The target is a bacterial HTH hxlR-type domain-containing protein: MPTDPPSDISDVSLPARHILAIIGDKWTTIVLYCLSIREHRRLNELQRHIPDISRKMLIQTLRKLERDGLLERTVYHQVPPKTEYRLTNDGRKLREAITWLCEWGAINRELIDRIMKARAT

The starting binder is an antibody Fv: VH: QVQLVQSGAEVKKPGASVKVSCKASGYNFTLYAINWMRQAPGQGLEWMGWISKLFNQTTYADKFQGRVTFTLDTSISTAYMELSRLRSDDTAVYYCARNLNPFRVLGGLSIWGQGTLVTVSS VL: DVVMTQSPLSLPVTLGQPASISCRSSQSLVNYFGISMLHWYLQKPGQSPQLLIYEASNRASGVPDRFSGSGSGTDFTLKISRVEAEDVGVYYCMQTVNAKHTFGQGTKLEIK

The predicted pose of the binder on its target:
């Protein structure tokens, strides 16, 4: 808990809006999760575990996450070159928050289904 | 070492209640859900439900809704399962088990208690 | 409720030979992350169940690599490449795709 109260409600809500924009991308959350459950991953391994993602989209997602400092890419200089991805400490922290939220949704599936059904009508 | 230790065997009459304890050690108790299962003699495993302090939620299998209550005493890292209005077909070994990963309710059950035999006979 | 169906229910196997156990669910077990929430347990005679495989294909700590899991969605298989005497017991699949979990009926593996 901060020692000082927020100056206004917009100060308190701004980080939440930013994090919601980051995690609102379907592929971001799926890639973060897959990187966390197995050691260092190559592109082909990630593609195999996420069959619905195109190779182009997977590369774009990995580049975005690398730029954000949430994962790191290691290139092994061999023939042919070997590239592996793994989460940074920041990436692992964000993955845990995402996992908690998705877990909550799964255990409260009836509530989520009712909300989505109401919105479709 | 991570372990779950259950209370000892019990003999009960029909209509009574039984409360089985499951004491956890070696890990942060509040971060993991506790599941309860039972196994009647010669039969398969039956899931009874789970309780999670972290999610502040309890889920019971429909078959046991209204007869079973799960509670936690976090000060002594102990989970309890109480089954009321016992019948002879409640005779079973009762197990508690912990989820593999912290912050999760859904997943494999990596740590199991030794089981508690509850016999219901007149 | 998600119904889990195992086959066979009884599996006599010769030592050193492979064994295969099937588990089928009445609905998809794929979660939001694309992970099949299907787990395998072995209950040896007189013991508590122990986790063998989690999330369809991951071996739990200490489980020999002769055990492997495969499948996704609704159809899953546990394989033992070479059965050893210590593998005797009852094998269960269990789904945890939602709040209410269910076990399969169990498959009793015996050495013949």
């Amino acid at each position: 808990m901060p020692t000082d109260p927020p100056s206004d409600i917009s100060d308190v809500s701004l980080p939440a809006r930013h994090i919601l924009a980051i995690i609102g991308d379907k592929w971001t959350t799926i890639v973060l999760y897959c990187l966390s459950i197995r050691e260092h991953r190559r592109l082909n391994e990630l593609q195999r575990h996420i069959p619905d993602i195109s190779r182009k989209m997977l590369i774009q997602t990995l580049r975005k996450l690398e730029r954000d400092g949430l994962l790191e890419r290691t290139v092994y200089h061999q023939v042919p070159p070997k590239t592996e991805y793994r989460l940074t400490n920041d990436g692992r922290k964000l993955r845990e928050a995402i996992t908690w939220l998705c877990e909550w949704g799964a255990i409260n599936r009836e509530l989520i289904d009712r909300i989505m059904k109401a919105r479709a009508t | 070492q991570v372990q779950l230790v259950q209370s000892g065997a019990e003999v009960k009459k029909p209509g009574a209640s039984v409360k089985v304890s499951c004491k956890a050690s070696g890990y942060n108790f509040t971060l993991y859900a506790i599941n309860w299962m039972r196994q009647a003699p010669g039969q398969g495993l039956e899931w009874m439900g789970w309780i999670s302090k972290l999610f502040n939620q309890t889920t019971y299998a429909d078959k046991f809704q209204g007869r079973v209550t799960f509670t936690l005493d976090t000060s002594i890292s102990t989970a309890y399962m109480e089954l009321s209005r016992l019948r002879s077909d409640d005779t079973a070994v009762y197990y508690c088990a912990r989820n593999l990963n912290p912050f999760r309710v859904l997943g494999g059950l990596s740590i199991w208690g030794q089981g508690t035999l509850v016999t219901v006979s007149s | 409720d998600v119904v889990m169906t195992q086959s066979p229910l009884s599996l006599p196997v010769t030592l050193g030979q492979p064994a295969s156990i099937s588990c089928r669910s009445s609905q998809s077990l794929v979660n939001y992350f694309g992970i099949s929430m299907l787990h395998w347990y072995l209950q040896k005679p007189g013991q508590s169940p122990q986790l063998l495989i989690y999330e369809a294909s991951n071996r739990a700590s200490g489980v020999p690599d002769r055990f492997s899991g495969s499948g996704s969605g609704t159809d899953f298989t546990l394989k033992i490449s070479r059965v050893e005497a210590e593998d005797v017991g009852v094998y269960y699949c269990m789904q945890t795709v939602n709040a209410k979990h269910t076990f399969g009926q169990g498959t009793k593996l015996e050495i013949k």

Numbering runs sequentially along each chain. Binder residues carry the prefix VH or VL, and unprefixed residues belong to the target. All structures and outcomes here are computed predictions, not laboratory measurements.

The site is largely helical. VH F55 lies against W100, E103, W104 and I107, while VL F33 and VL I35 cover the region around Y33. In CDR-H3, VH R104 hydrogen-bonds to Y33 and forms a salt bridge with E103, which also bonds to the backbones of VH V105 and VH L106. Each candidate mutates the incumbent, the best design so far, and only improvements carry forward.

## Candidate 1

The variant with R to W at VH position 104 and F to W at VL position 33 is predicted to bind more weakly than the starting design. Both original residues touch Y33, and two bulky indoles may fit poorly there. No reliable pose emerges, so contacts cannot confirm this.

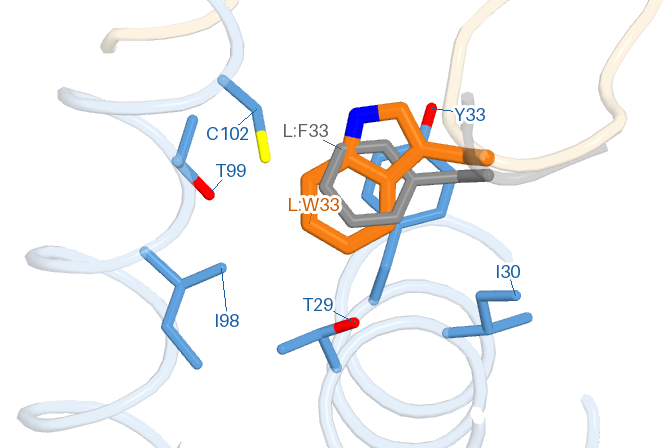
F to W at VL position 33 near I30, Y33 and C102, with the old side chain gray, the new orange and target residues blue. Throughout, dashed lines are the polar contacts of just the one model drawn; the discussion ignores those that don't recur across predictions.

## Candidate 2

Combining P to K at VH position 102 with A to Q at VL position 99 gives better predicted binding. The proline has no stable partner, whereas lysine pairs with E96. In CDR-L3, glutamine keeps alanine's contact with I107 and adds a hydrogen bond to that residue's backbone. The pose shifts, bringing VH F103 onto T99 and VH R104 to the Y33 backbone. Either mutation could be responsible, and both carry forward.

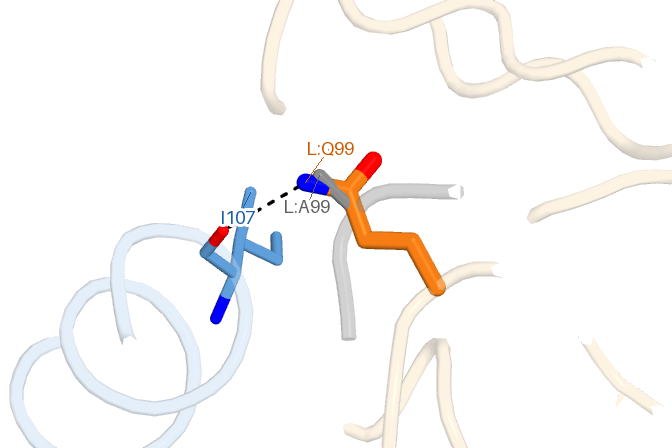
A to Q at VL position 99, beside I107.

## Candidate 3

If R to W at VH position 104 is tested with F to Y at VL position 33, it should come out behind the incumbent. Tryptophan still rests on Y33 and T99 but loses arginine's hydrogen bonds to S36 and the Y33 backbone. Tyrosine bonds to the C102 backbone but leaves I30. Either loss may matter.

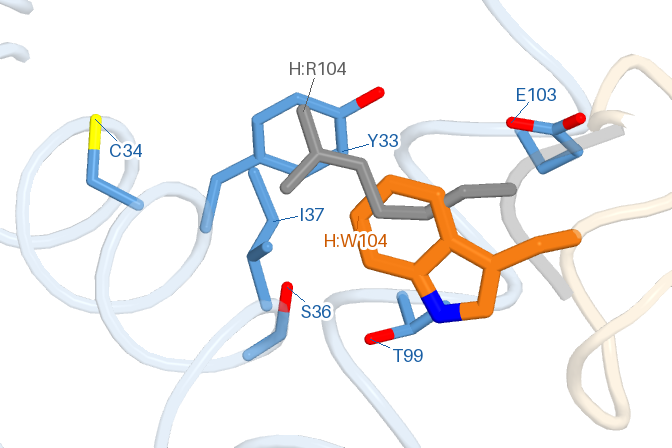
R to W at VH position 104, near Y33, S36 and T99.

## Candidate 4

In silico, L to Q at VH position 54 improves affinity over the incumbent, and the mutation is kept. Both side chains lie against W100 from CDR-H2, so the contacts do not explain the gain. A polar amide may better suit a partly exposed position.

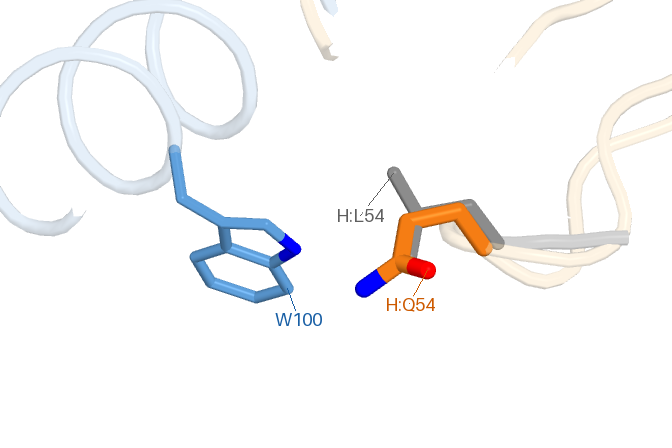
L to Q at VH position 54, beside W100.

## Candidate 5

With R to E at VH position 104 and Y to D at VL position 32, the binder is predicted to hold the target less firmly. Glutamate loses the bonds to Y33 and S36 and puts negative charge near E103. Aspartate forms a salt bridge with R109, but gives up tyrosine's backbone bond there and its packing against R109 and I112.

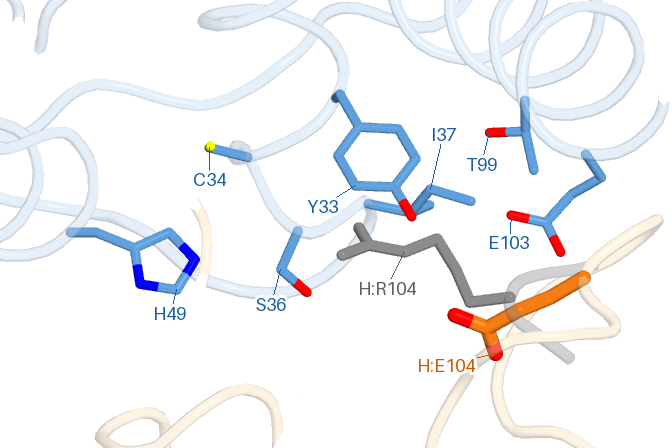
R to E at VH position 104, near Y33, S36 and E103.

## Candidate 6

The variant with R to G at VH position 104 and L to V at VH position 106 is expected to bind far more weakly than the incumbent. Glycine has no side chain to reach Y33 or S36. Valine loses leucine's contact with A106 and its backbone bond to E103. Shrinking both residues probably hollows out the centre of the interface.

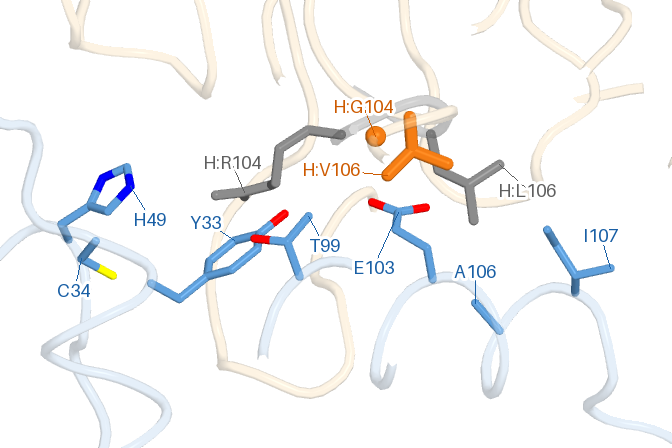
R to G at VH position 104 and L to V at VH position 106, near Y33, E103 and A106.

## Candidate 7

Pairing N to F at VH position 101 with F to V at VL position 33 gives poorer modelled binding. The new phenylalanine touches I37 but cannot reproduce asparagine's hydrogen bond to its backbone. Valine reaches only Y33, where the original ring also covers I30 and C102. That lost nonpolar contact is a plausible cost.

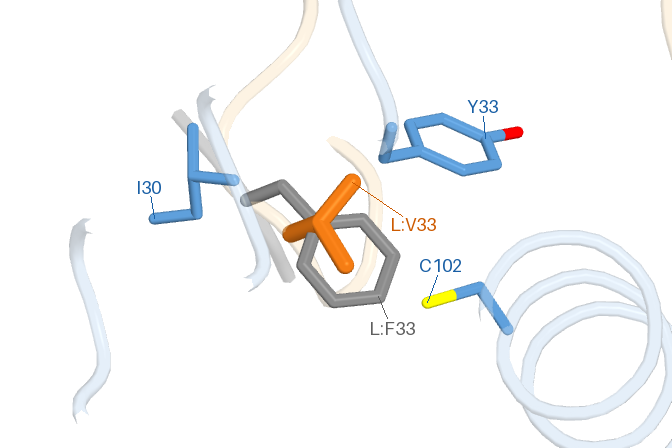
F to V at VL position 33, near I30, Y33 and C102.

## Candidate 8

If F to G at VH position 103 is tested, it should come out far behind the incumbent. The ring lies across T99 and W100, whereas glycine merely grazes E103. VH Q54 also leaves W100, and VH R104 trades its Y33 backbone bond for a salt bridge with E103. The phenylalanine probably both buries surface and steadies CDR-H3.

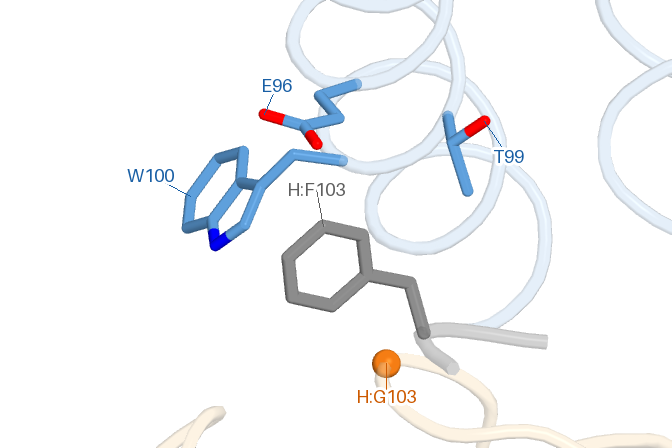
F to G at VH position 103, near E96, T99 and W100.

## Candidate 9

In silico, F to H at VH position 103 with R to Y at VH position 104 lowers affinity sharply. Histidine touches E96 and T99 but loses W100. Tyrosine preserves hydrogen bonds to S36 and the Y33 backbone, so these alone appear insufficient. The missing positive charge or the smaller, more polar histidine ring could account for the decline.

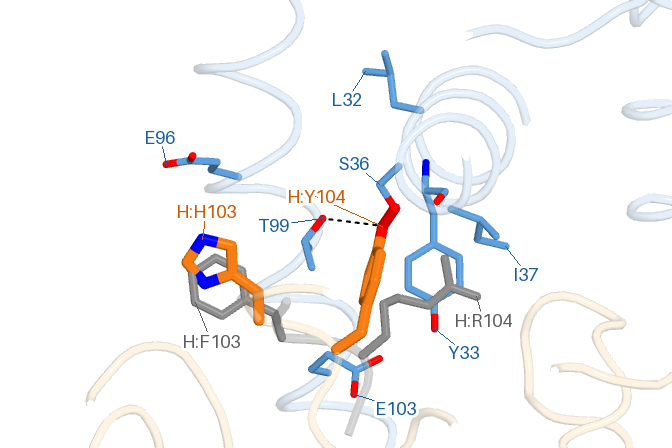
F to H at VH position 103 and R to Y at VH position 104, near Y33, S36, E96 and T99.

## Candidate 10

With Q to A at VL position 99, the binder is expected to hold the target less firmly. Alanine still touches I107 but cannot bond to its backbone, and the pose shifts, costing VH R104 its packing against Y33. This reversion isolates one mutation from candidate 2 and suggests that the glutamine helps orient the Fv.

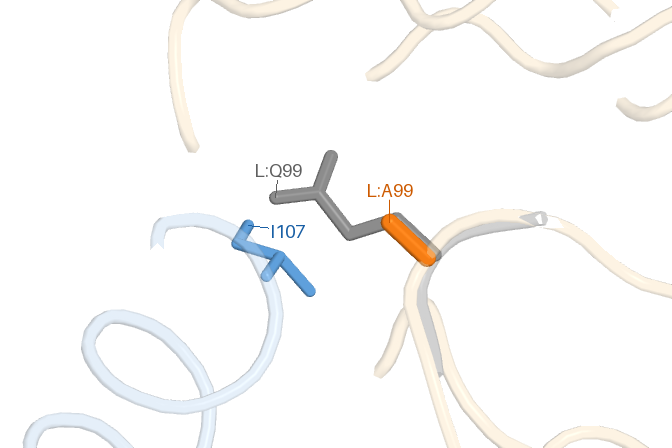
Q to A at VL position 99 beside I107, with the old binder laid onto the new pose.

## Candidate 11

The variant with R to Y at VH position 104 and I to V at VL position 35 is predicted to bind more weakly than the incumbent. This time tyrosine rests on T99 and E103 without arginine's hydrogen bonds. Isoleucine fits against Y33, C34 and H49, while the shorter valine only brushes C34 and I37. Both mutations thus remove contact with Y33.

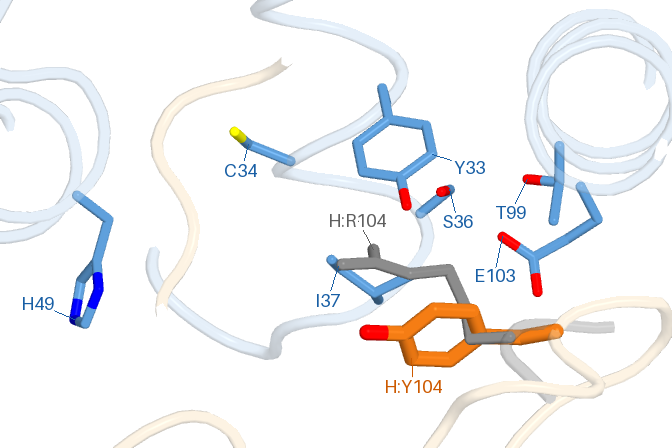
R to Y at VH position 104, near Y33, T99 and E103.

## Candidate 12

Q to N at VH position 54 leaves predicted binding essentially unchanged. The shorter amide hydrogen-bonds to W100 instead of packing against it, apparently an even exchange. The incumbent keeps its glutamine.

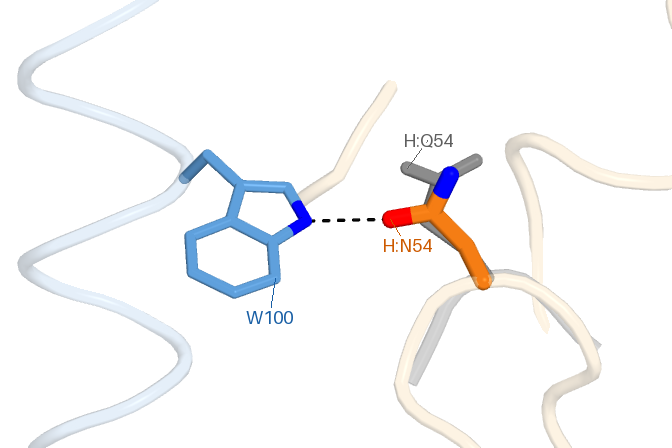
Q to N at VH position 54, beside W100.

## Candidate 13

If F to I at VH position 55 is tested with Y to K at VL position 54, it should come out far behind the incumbent. The phenylalanine spans W100, E103, W104 and I107, and the framework tyrosine covers I37. Removing both rings probably sacrifices nonpolar contact, although the new pose is too uncertain to interpret.

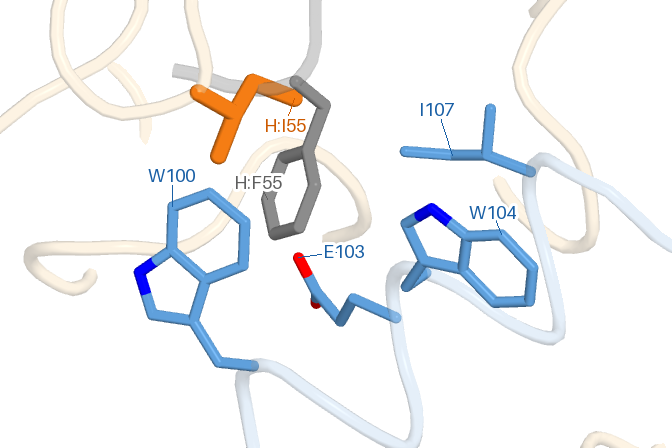
F to I at VH position 55, near W100, E103, W104 and I107.

## Candidate 14

In silico, N to G at VH position 101 with S to N at VL position 36 improves affinity, and both mutations carry forward. Glycine gives up the bond to the I37 backbone and most contact with that residue. The new asparagine just brushes P51, where serine has no consistent partner. Any benefit is probably indirect, since VH L100 now meets I37 and VH R104 regains its E103 salt bridge while keeping its hydrogen bonds.

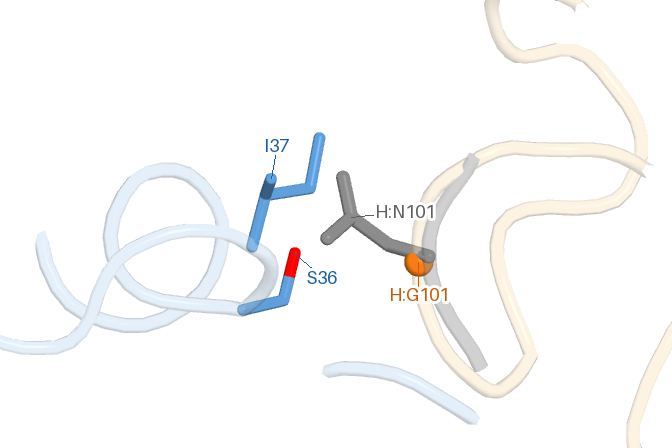
N to G at VH position 101, near S36 and I37.

## Candidate 15

With R to L at VH position 104, the binder is predicted to hold the target far less firmly. Leucine lies against Y33, I37 and T99, but can neither hydrogen-bond to Y33 and S36 nor pair with E103. VH V105 and VH L106 also leave I107. As a single mutation, this is the clearest evidence that packing alone does not replace arginine's charged, hydrogen-bonding tip.

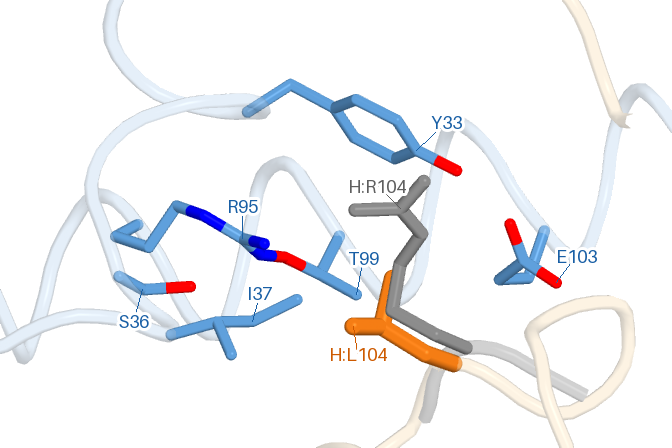
R to L at VH position 104, near Y33, S36, T99 and E103.

## Candidate 16

The variant with V to E at VL position 97 is expected to bind on par with the incumbent, and is not adopted. Valine scarcely reaches R109, whereas glutamate forms a salt bridge with it. The cost of stripping water from both charges may cancel the attraction.

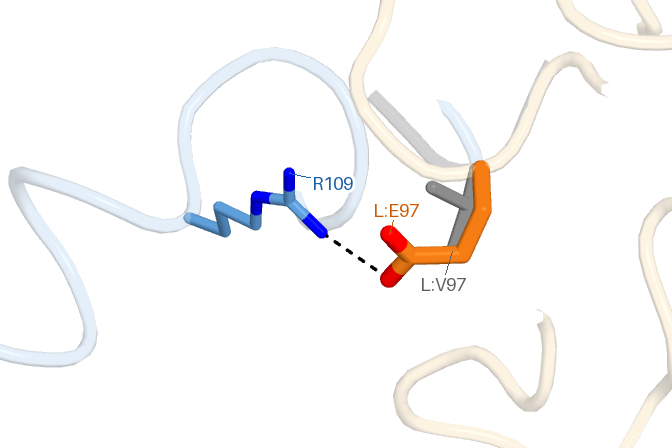
V to E at VL position 97, beside R109.

## Candidate 17

Combining R to T at VH position 104 with F to M at VL position 33 gives much poorer computed binding. Methionine keeps the ring's contacts with I30, Y33 and C102 and adds T29. The short threonine loses arginine's polar network and only skims T99 and E103, making it the likelier cause, though the mutations are not separated.

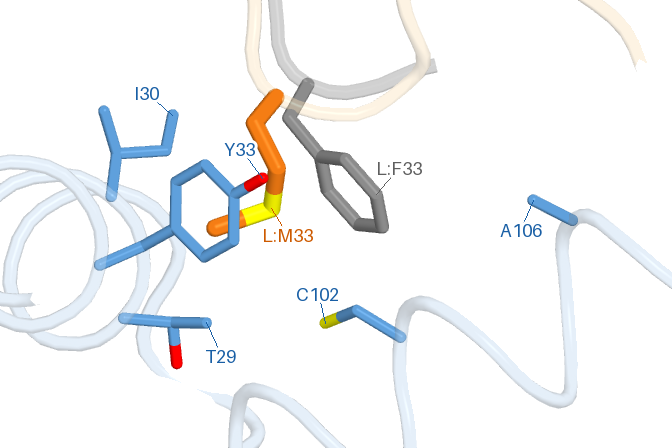
F to M at VL position 33, near T29, I30, Y33 and C102.

## The resulting design

The best design is candidate 14, predicted to bind far better than the start: VH: QVQLVQSGAEVKKPGASVKVSCKASGYNFTLYAINWMRQAPGQGLEWMGWISKQFNQTTYADKFQGRVTFTLDTSISTAYMELSRLRSDDTAVYYCARNLGKFRVLGGLSIWGQGTLVTVSS VL: DVVMTQSPLSLPVTLGQPASISCRSSQSLVNYFGINMLHWYLQKPGQSPQLLIYEASNRASGVPDRFSGSGSGTDFTLKISRVEAEDVGVYYCMQTVNQKHTFGQGTKLEIK

It carries VH Q54, VH G101, VH K102, VL N36 and VL Q99, and its interface is modelled with confidence.

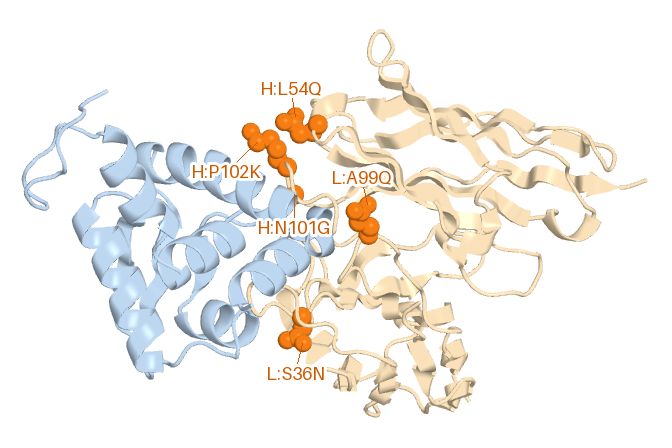
The final complex, with the target pale blue, the binder pale orange and side chains that differ from the start as orange spheres.

## What the target asks of a binder

The predictions favor a polar anchor surrounded by nonpolar packing. Arginine at VH position 104 links Y33, S36 and E103, while the next two residues bond to E103 through their backbones. Phenylalanine at VH position 103 covers T99 and W100. Large nonpolar side chains also appear preferred at VH position 55 and VL positions 33 and 35, though that evidence comes from paired mutations.

Around this core, the predictions favor glutamine at VL position 99, reaching the I107 backbone, and an amide at VH position 54 beside W100. VH K102, which pairs with E96, belongs to an improved combination, as do VH G101 and VL N36, but their separate contributions are unknown.

The models argue against replacing the anchoring arginine, shrinking the side chains that cover Y33 and W100 to glycine or valine, or assuming that an added salt bridge to R109 will strengthen binding.